Interviewer: What surface does the binder, a nanobody, cover on its target, a bacterial UPF0033 domain-containing protein? Here are the two starting sequences, each numbered sequentially along its chain.
Target: MVNLIVDAKGLACPLPIVKAKKGIDSLEAGQIMEVLTTDKGSMKDFQAWVHQTKHELIEAKEDQGVFTFTVKKRS
Starting nanobody: QVQLVESGGALVQPGGSLRLSCAASGFTVRSYLMRWYRQAPGKEREWVAGMFGSDGYTSYEDSVKGRFTISRDDARNTVYLQMNSLKPEDTAVYYCNVLRRGDYWGQGTQVTVSS

A model of the two together, with the target as the first chain:
């Protein structure tokens, strides 16, 4: 169940990560955020960001140039 | 229903080469982050390589860069790991992984590098 959708399509690095951080800060532990991006740099950036923050990446997919990262807040 | 089946693990000598396969069903490998992990005896499972998106963006753990190559065959819905210049430190069970509504893992395939 997705608790928040963050639309970062059309934005370039570092803006998708900035929006994702703001979004996840509004969530409680265990809640799920879905982030939509189009910048190819986000593929590496989101994996690194989730690792550094200790949140959980539970889905990473691409459809027609739109990347979707589903992140579960751990703390 | 998501299934991942690894194959190709073997006993090889140091300096040898091996290609692992991961046959996927229940989803399209082109559309998801596909990863290879490995787990040596007594160690935690560690990330080895990943491939993501229609453009096939690839990334590698530092100790395998230049030796291992991840690739895929979209028509066969299969991901590969070509392993060259193998070292005893590469000995592990190798697992294929997809992040699709959670982690899905194959059963693993044993690679042993020993003289």
């Amino acid at each position: 169940m997705v608790n928040l959708i963050v639309d970062a399509k059309g934005l370039a690095c570092p803006l998708p990560i900035v929006k994702a951080k703001k979004g996840i800060d509004s969530l409680e532990a265990g809640q799920i955020m879905e982030v939509l991006t189009t910048d190819k740099g986000s593929m590496k950036d989101f994996q690194a960001w989730v690792h550094q923050t200790k949140h959980e990446l539970i889905e990473a997919k691409e459809d027609q140039g739109v990347f979707t990262f589903t992140v579960k807040k751990r703390s | 229903q998501v299934q991942l089946v690894e194959s190709g693990g073997a006993l090889v000598q140091p300096g040898g080469s091996l290609r692992l396969s991961c046959a996927a069903s229940g989803f399209t490998v082109r559309s998801y982050l596909m990863r290879w992990y490995r787990q040596a005896p007594g160690k935690e499972r560690e990330w080895v390589a990943g491939m993501f998106g229609s453009d096939g963006y690839t990334s590698y753990e530092d100790s395998v860069k230049g030796r291992f190559t991840i690739s895929r065959d979209d028509a066969r819905n299969t991901v590969y790991l070509q392993m060259n210049s193998l070292k005893p430190e590469d000995t592990a069970v190798y697992y294929c992984n997809v992040l699709r509504r959670g982690d899905y893992w194959g059963q693993g395939t044993q690679v042993t590098v020993s003289s």

Designer: It covers one face of a helix, with Met43, Lys44 and Gln47, beside strand residues running from Leu57 to Asp63, plus Phe67 and Phe69. Lys40 and Gln64 lie in loops at the margin. So a greasy patch around Met43, Ala60 and the phenylalanines is ringed by charge: lysines at 40, 44 and 61, acids at Glu59, Glu62 and Asp63. The structures come from a model and the binding effects are predicted from them; nothing here is measured.

Interviewer: Trial 1 makes one mutation in the nanobody's CDR3, Arg100Lys. How does it compare with the starting design, the first reference?

Designer: It ranks better, so Lys100 is carried forward. Residue 100 sits at the edge of the target's Ile58 and Glu59, touching both only lightly before and after. The positive charge is kept as well, so the contacts don't explain the gain.

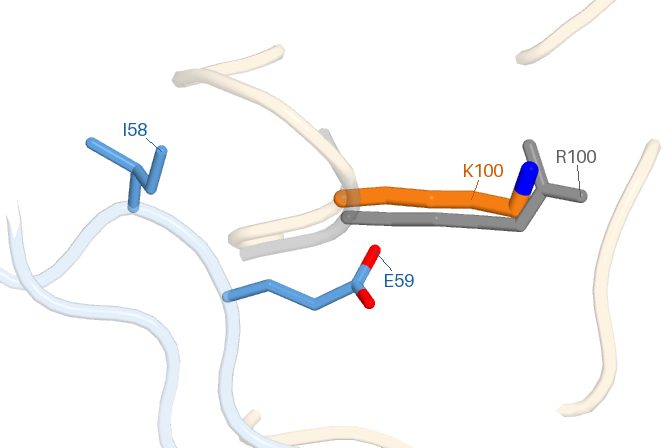
Arg100Lys beside target residues Ile58 and Glu59, with the old side chain gray, the new one orange and the target blue. Dashes in these pictures mark polar contacts in a single prediction; only those that persist from model to model count as bonds in the text.

Interviewer: Trial 2 combines Phe52Leu + Gly53Arg + Ser54Phe in CDR2 with Lys100Asn in CDR3. What happens?

Designer: The predicted effect is strongly negative, and the reference stays. In the reference, Phe52 fills the greasy patch at Met43, Ala60, Phe67 and Phe69, while Ser54 hydrogen-bonds Glu62. The variant has no trustworthy modelled pose, so its new contacts can't be read. Losing the aromatic ring and the small polar serine together may hurt, but no single mutation can be blamed.

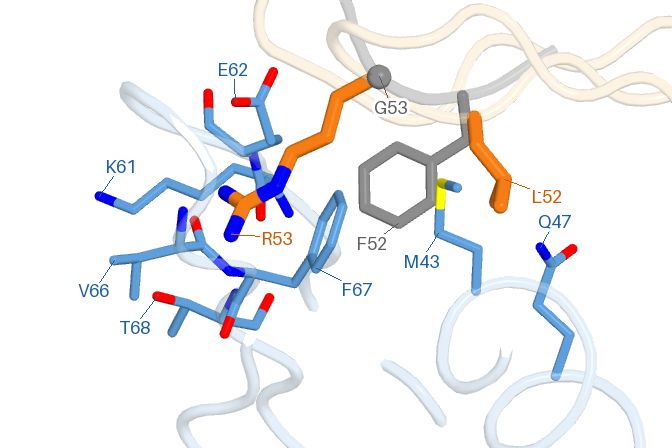
Phe52Leu and Gly53Arg, laid onto the earlier design's pose, near target residues Met43, Gln47, Lys61, Glu62, Val66, Phe67 and Thr68.

Interviewer: Trial 3 tests Ser54Thr alone, in CDR2. Where does it land?

Designer: It ranks worse than the reference, so Ser54 remains. Ser54 bonds to the target's Glu62 through both its backbone and its side chain. Thr54 keeps both bonds and adds contact between its extra methyl group and Glu62. On paper that looks like no loss, so the contacts leave the result unexplained.

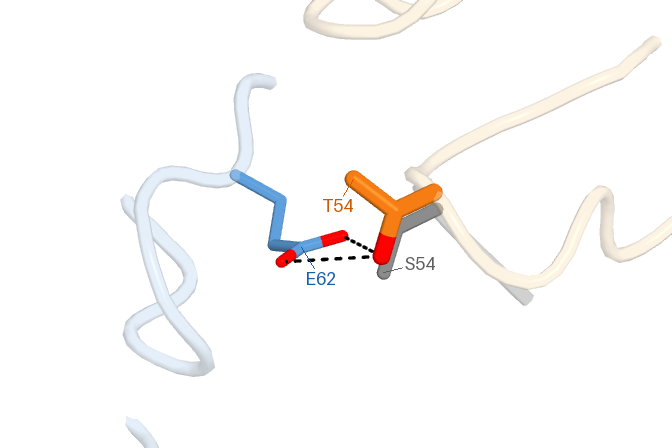
Ser54Thr facing target residue Glu62.

Interviewer: Trial 4 brings Ser54Thr back, alongside Ser31Val in CDR1, Phe52Ile in CDR2 and Asp103Glu in CDR3. Does the company matter?

Designer: This combination ranks better and becomes the reference. Val31 keeps the backbone pairing with Glu62 that Ser31 had, and now also rests against Lys61 and Asp63. Ile52 still covers Met43, Ala60, Lys61 and Phe67, though it gives up Phe69. Thr54 gains hydrogen bonds to Asp63 and to the backbone of Gln64. There is a cost: the nanobody's Asp55 loses its salt bridge with Lys40. Glu103 makes no steady contact. The added aliphatic contact at position 31 probably helps, but the four mutations arrive together and share the credit.

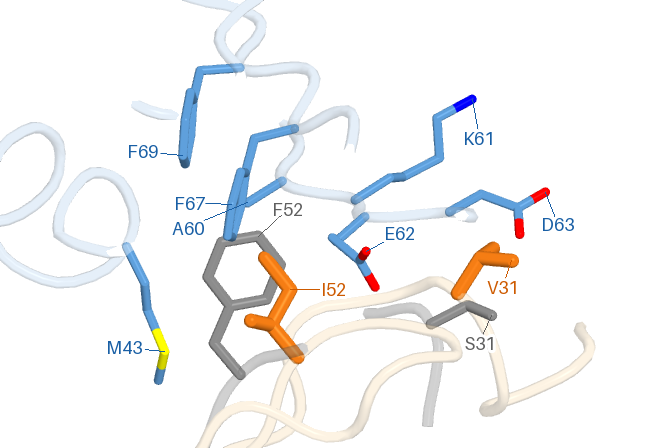
Phe52Ile and Ser31Val against target residues Met43, Ala60, Lys61, Glu62, Asp63, Phe67 and Phe69.

Interviewer: Trial 5 applies Val31Ser + Tyr32Ser in CDR1, Ile52Tyr in CDR2 and Lys100Arg in CDR3. How does that fare?

Designer: It ranks far worse and is dropped. The reference has Val31 against Lys61 and Asp63, Tyr32 against Glu59 and Lys61, and Ile52 over the greasy patch. The model offers no reliable pose for the variant. Two serines remove much side-chain surface, a plausible reason for the fall, though the set can't be untangled.

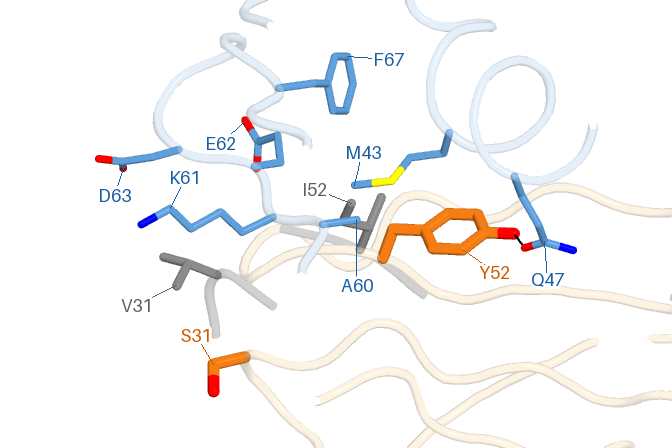
Ile52Tyr and Val31Ser near target residues Met43, Gln47, Ala60, Lys61, Glu62, Asp63 and Phe67.

Interviewer: Trial 6 changes one CDR2 residue, Tyr57Asp. What is the verdict?

Designer: It is expected to be a far weaker binder, so Tyr57 stays. Tyr57 lies across Lys40, Glu62 and Phe67; Asp57 keeps only Lys40. Even a regained salt bridge between the nanobody's Asp55 and Lys40 doesn't rescue it. The likely reason is the lost aromatic surface, which a small charged group can't replace.

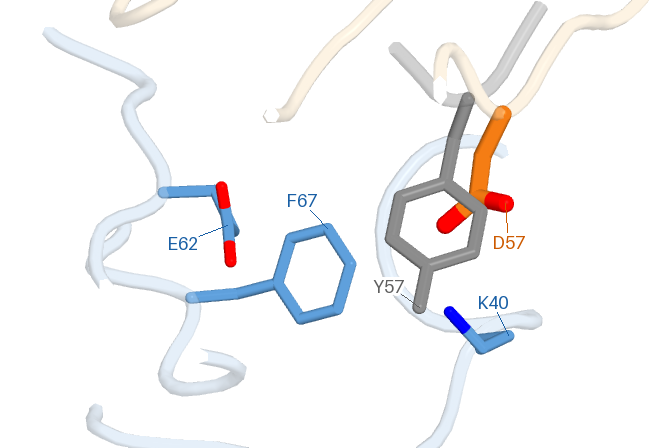
Tyr57Asp beside target residues Lys40, Glu62 and Phe67.

Interviewer: Trial 7 puts the opposite charge there, Tyr57Arg. Is that any different?

Designer: No, it too ranks far worse than the reference. Arg57 is long enough to reach Lys40, but it loses Glu62 and Phe67 and sets positive charge against positive charge. Repulsion from Lys40, on top of the missing ring, is a reasonable inference.

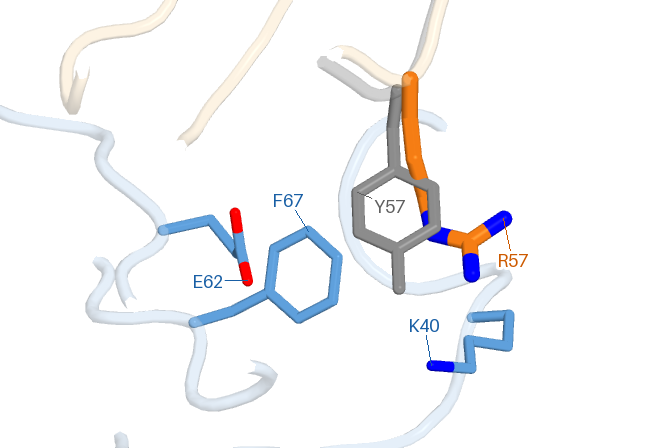
Tyr57Arg beside target residues Lys40, Glu62 and Phe67.

Interviewer: Trial 8 joins Tyr32Asn + Arg35Lys in CDR1 with Asp55Asn + Tyr57Asp in CDR2. And the outcome?

Designer: The set is predicted to destabilize the complex badly, and the reference holds. Asn32 keeps Lys61 but loses Glu59. Lys35 gives up the hydrogen bond that Arg35 makes to Gln47, Asn55 makes only light contact with Glu62, and Asp57 only grazes Phe67. New salt bridges from Lys100 and Arg101 to Glu59 don't compensate. Tyr57Asp alone already falls far, so it probably contributes; the other three aren't isolated.

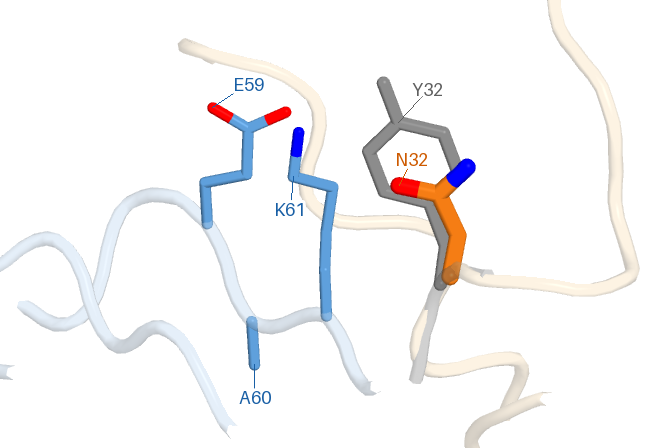
Tyr32Asn near target residues Glu59, Ala60 and Lys61.

Interviewer: Trial 9 pairs Val31Thr in CDR1 with Lys100Arg in CDR3. Better or worse?

Designer: Worse, so both residues stay as they are in the reference. Thr31 keeps the backbone pairing with Glu62 but loses Val31's contact with Lys61 and Asp63. Arg100 touches Ile58 and Glu59 as lightly as Lys100 does. Threonine's polar hydroxyl may suit that spot less than valine's methyl, but the pair doesn't show which mutation costs more.

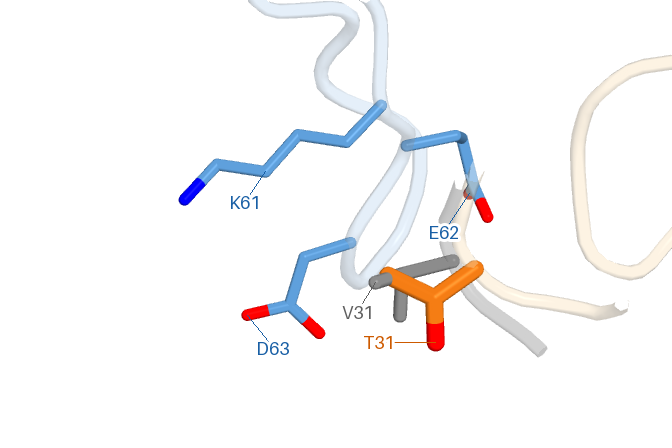
Val31Thr near target residues Lys61, Glu62 and Asp63.

Interviewer: Trial 10 takes Asp55Asn + Tyr57Arg in CDR2 and Lys100Val + Gly102Tyr in CDR3. What do the predictions say?

Designer: The combination ranks worse than the reference. Asn55 keeps just a light touch on Glu62, where Asp55 had a backbone hydrogen bond and a side-chain bond to the backbone of Gly65. Arg57 again sits near Lys40 without reaching Glu62 or Phe67. Val100 and Tyr102 leave their local contacts unchanged, including the backbone pairing of residue 102 with Ile58. Arg57 is a likely burden, given its result alone.

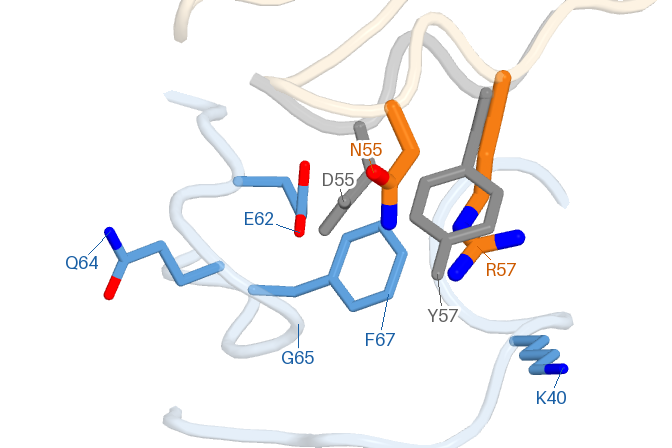
Tyr57Arg and Asp55Asn near target residues Lys40, Glu62, Gln64, Gly65 and Phe67.

Interviewer: Trial 11 sets Arg35Trp in CDR1 with Ile52Pro + Gly56Asp + Ser59Ala in CDR2. How does it rank?

Designer: Far worse, so nothing is carried forward. Trp35 gains contact with Met43 and Gln47, and Ala59 now meets Lys44, but Pro52 loses Ala60 and Lys61, and Thr54 loses its backbone pairing with Glu62. Asp56 has no steady contact, as Gly56 had none. Proline's smaller, rigid side chain may fill the patch less well than isoleucine, though the mutations aren't separated.

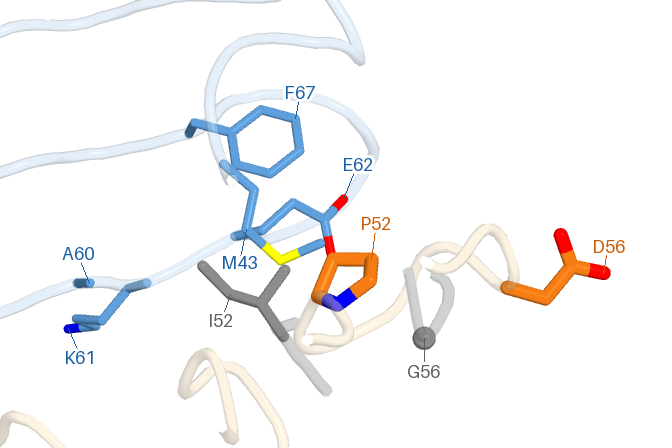
Ile52Pro and Gly56Asp near target residues Met43, Ala60, Lys61, Glu62 and Phe67.

Interviewer: Trial 12 tries Val31Thr + Ile52Asp + Thr54Pro + Lys100Arg, across all three CDRs. Where does that leave the design?

Designer: It ranks far worse, and the reference is unchanged. No dependable pose emerges from the model. In the reference, Ile52 covers Met43, Ala60 and Phe67, and Thr54's side chain bonds to Asp63 and the backbone of Gln64. A charged aspartate suits a greasy patch poorly, and proline has no hydroxyl to offer, but the shares of blame are unknown.

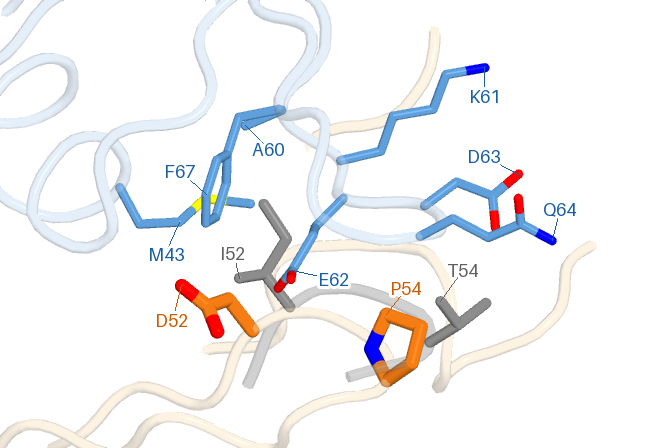
Ile52Asp and Thr54Pro near target residues Met43, Ala60, Lys61, Glu62, Asp63, Gln64 and Phe67.

Interviewer: Trial 13 makes two reductions in size, Arg35Ser in CDR1 and Asp55Gly in CDR2. What comes of it?

Designer: The predicted effect is positive, and both mutations join the reference. Ser35 only grazes Gln47, losing Arg35's hydrogen bond. Gly55 drops the side chain that put negative charge near Glu62, yet keeps its backbone hydrogen bond to that residue. Thr54's side-chain bond shifts from Asp63 to Glu62. Relief of the acid-acid repulsion is the likeliest reason, but the two mutations are never tested apart.

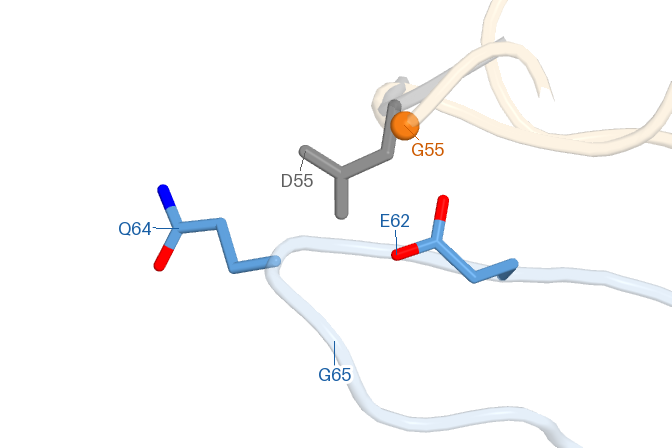
Asp55Gly near target residues Glu62, Gln64 and Gly65.

Interviewer: Trial 14 places a polar residue in CDR3, Leu99Asn. Does the reference change?

Designer: It doesn't; the variant ranks worse. Leu99 rests on Leu57 and Glu59. Asn99 stays there and even gains a side-chain hydrogen bond to the backbone of Leu57, while Arg101 loses its backbone bond to Glu59. Swapping a greasy side chain for a polar one beside Leu57 probably costs more than the new bond returns.

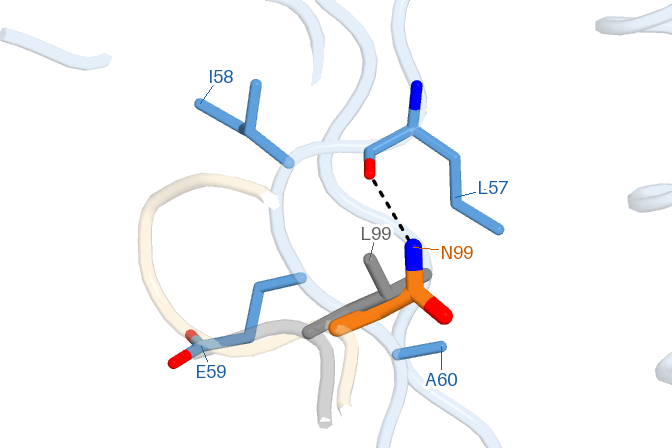
Leu99Asn near target residues Leu57, Ile58, Glu59 and Ala60.

Interviewer: Trial 15 introduces two methionines in CDR2, Gly55Met + Tyr57Met. How do they do?

Designer: The pair is expected to be a weaker binder than the reference. Met55 adds contact with Lys40 and Glu62 and keeps the backbone bond. Met57, however, holds only Lys40, losing Glu62 and Phe67. Methionine is greasy but lacks tyrosine's ring, which may explain the drop, though Met55 could share in it.

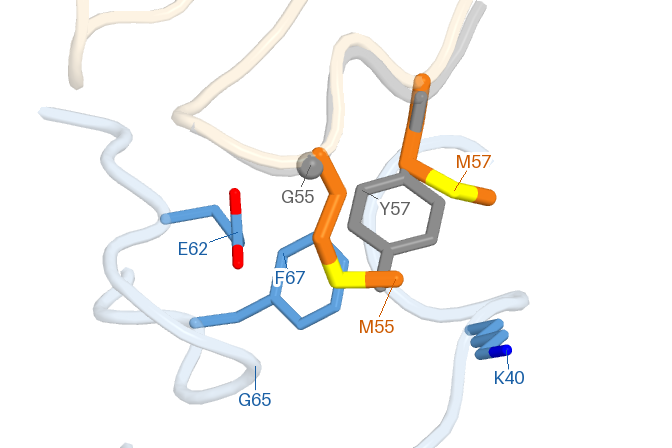
Tyr57Met and Gly55Met near target residues Lys40, Glu62, Gly65 and Phe67.

Interviewer: Trial 16 alters CDR1 with Leu33Gln, CDR2 with Gly53Leu + Tyr57Ile and CDR3 with Leu99Phe. What follows?

Designer: It ranks far worse and goes no further. Leu33 sits on Met43, Gln47 and Ala60 in the reference, and Leu99 on Leu57 and Glu59. The variant's modelled pose is too uncertain to read. Polar glutamine in a greasy spot and the loss of Tyr57's ring are both suspects, neither proven.

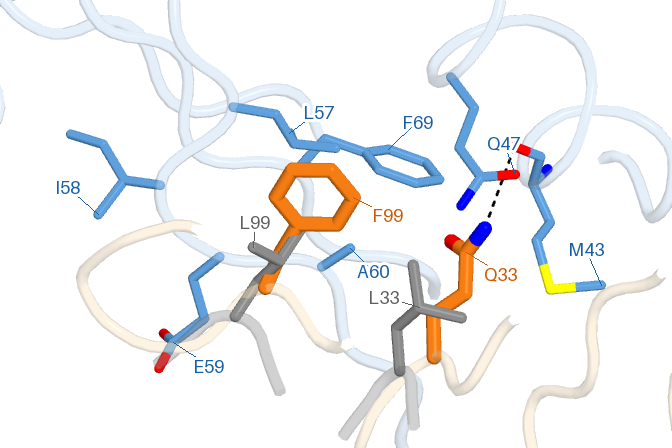
Leu33Gln and Leu99Phe near target residues Met43, Gln47, Leu57, Ile58, Glu59, Ala60 and Phe69.

Interviewer: Trial 17 returns one CDR1 residue to its starting identity, Val31Ser. What does that show?

Designer: It ranks worse, so Val31 stays. Ser31 keeps the backbone pairing with Glu62 but loses the contact with Lys61 and Asp63. Since this is a single mutation, the drop belongs to it, and the missing aliphatic surface is the natural inference.

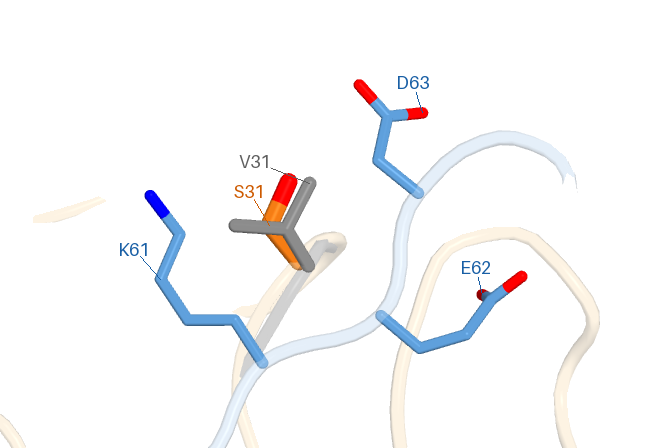
Val31Ser near target residues Lys61, Glu62 and Asp63.

Interviewer: Which design stands as the overall best, and how far has it come?

Designer: The reference set in trial 13, which ranks far better than the starting design. It carries Ser31Val, Arg35Ser, Phe52Ile, Ser54Thr, Asp55Gly, Arg100Lys and Asp103Glu.
Best design: QVQLVESGGALVQPGGSLRLSCAASGFTVRVYLMSWYRQAPGKEREWVAGMIGTGGYTSYEDSVKGRFTISRDDARNTVYLQMNSLKPEDTAVYYCNVLKRGEYWGQGTQVTVSS

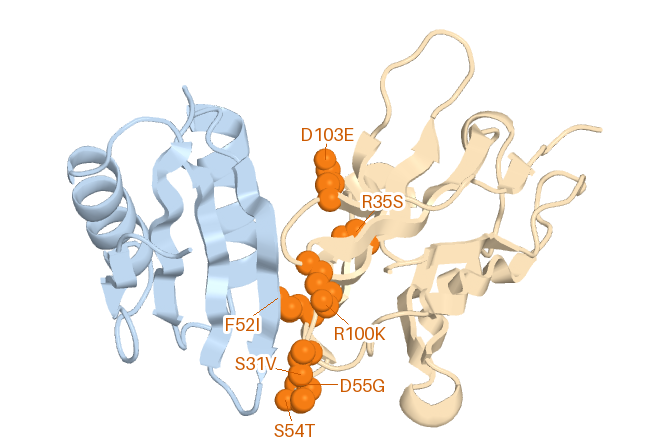
The whole complex, target pale blue and nanobody pale orange, with the side chains that differ from the start as orange spheres.

Interviewer: What, then, does this target want from a binder?

Designer: The predictions favor greasy side chains over the central patch, with a tyrosine at its edge. Position 57 is the clearest case: Tyr57 spans Lys40, Glu62 and Phe67, and either charge there, tested alone, ranks far worse. Position 31 favors valine over serine, also shown alone; threonine falls too, but only alongside another mutation. At 99, leucine beats asparagine in a direct test.

Other positions carry more doubt. Isoleucine at 52 belongs to a better-ranked set, and leucine, tyrosine, proline and aspartate there appear only in sets that fall. Tyr32 and Leu33 make broad contacts, yet are replaced only in company. Thr54 ranks worse alone in the early background but is part of a later gain, so its value seems to depend on its neighbors. Gly55 fits beside Glu62 without adding negative charge, though its gain is shared with Ser35. Lys100 is favored over arginine at the first step, for reasons the contacts don't show.

Backbone pairing matters to the modelled pose as well: residues 31 and 54 meet Glu62, 33 and 99 meet Ala60, and 101 and 102 meet Ile58. What the predictions advise against is positive charge near Lys40, acids close to Glu62, and polar or charged groups in place of the greasy contacts around Met43, Leu57 and Ala60.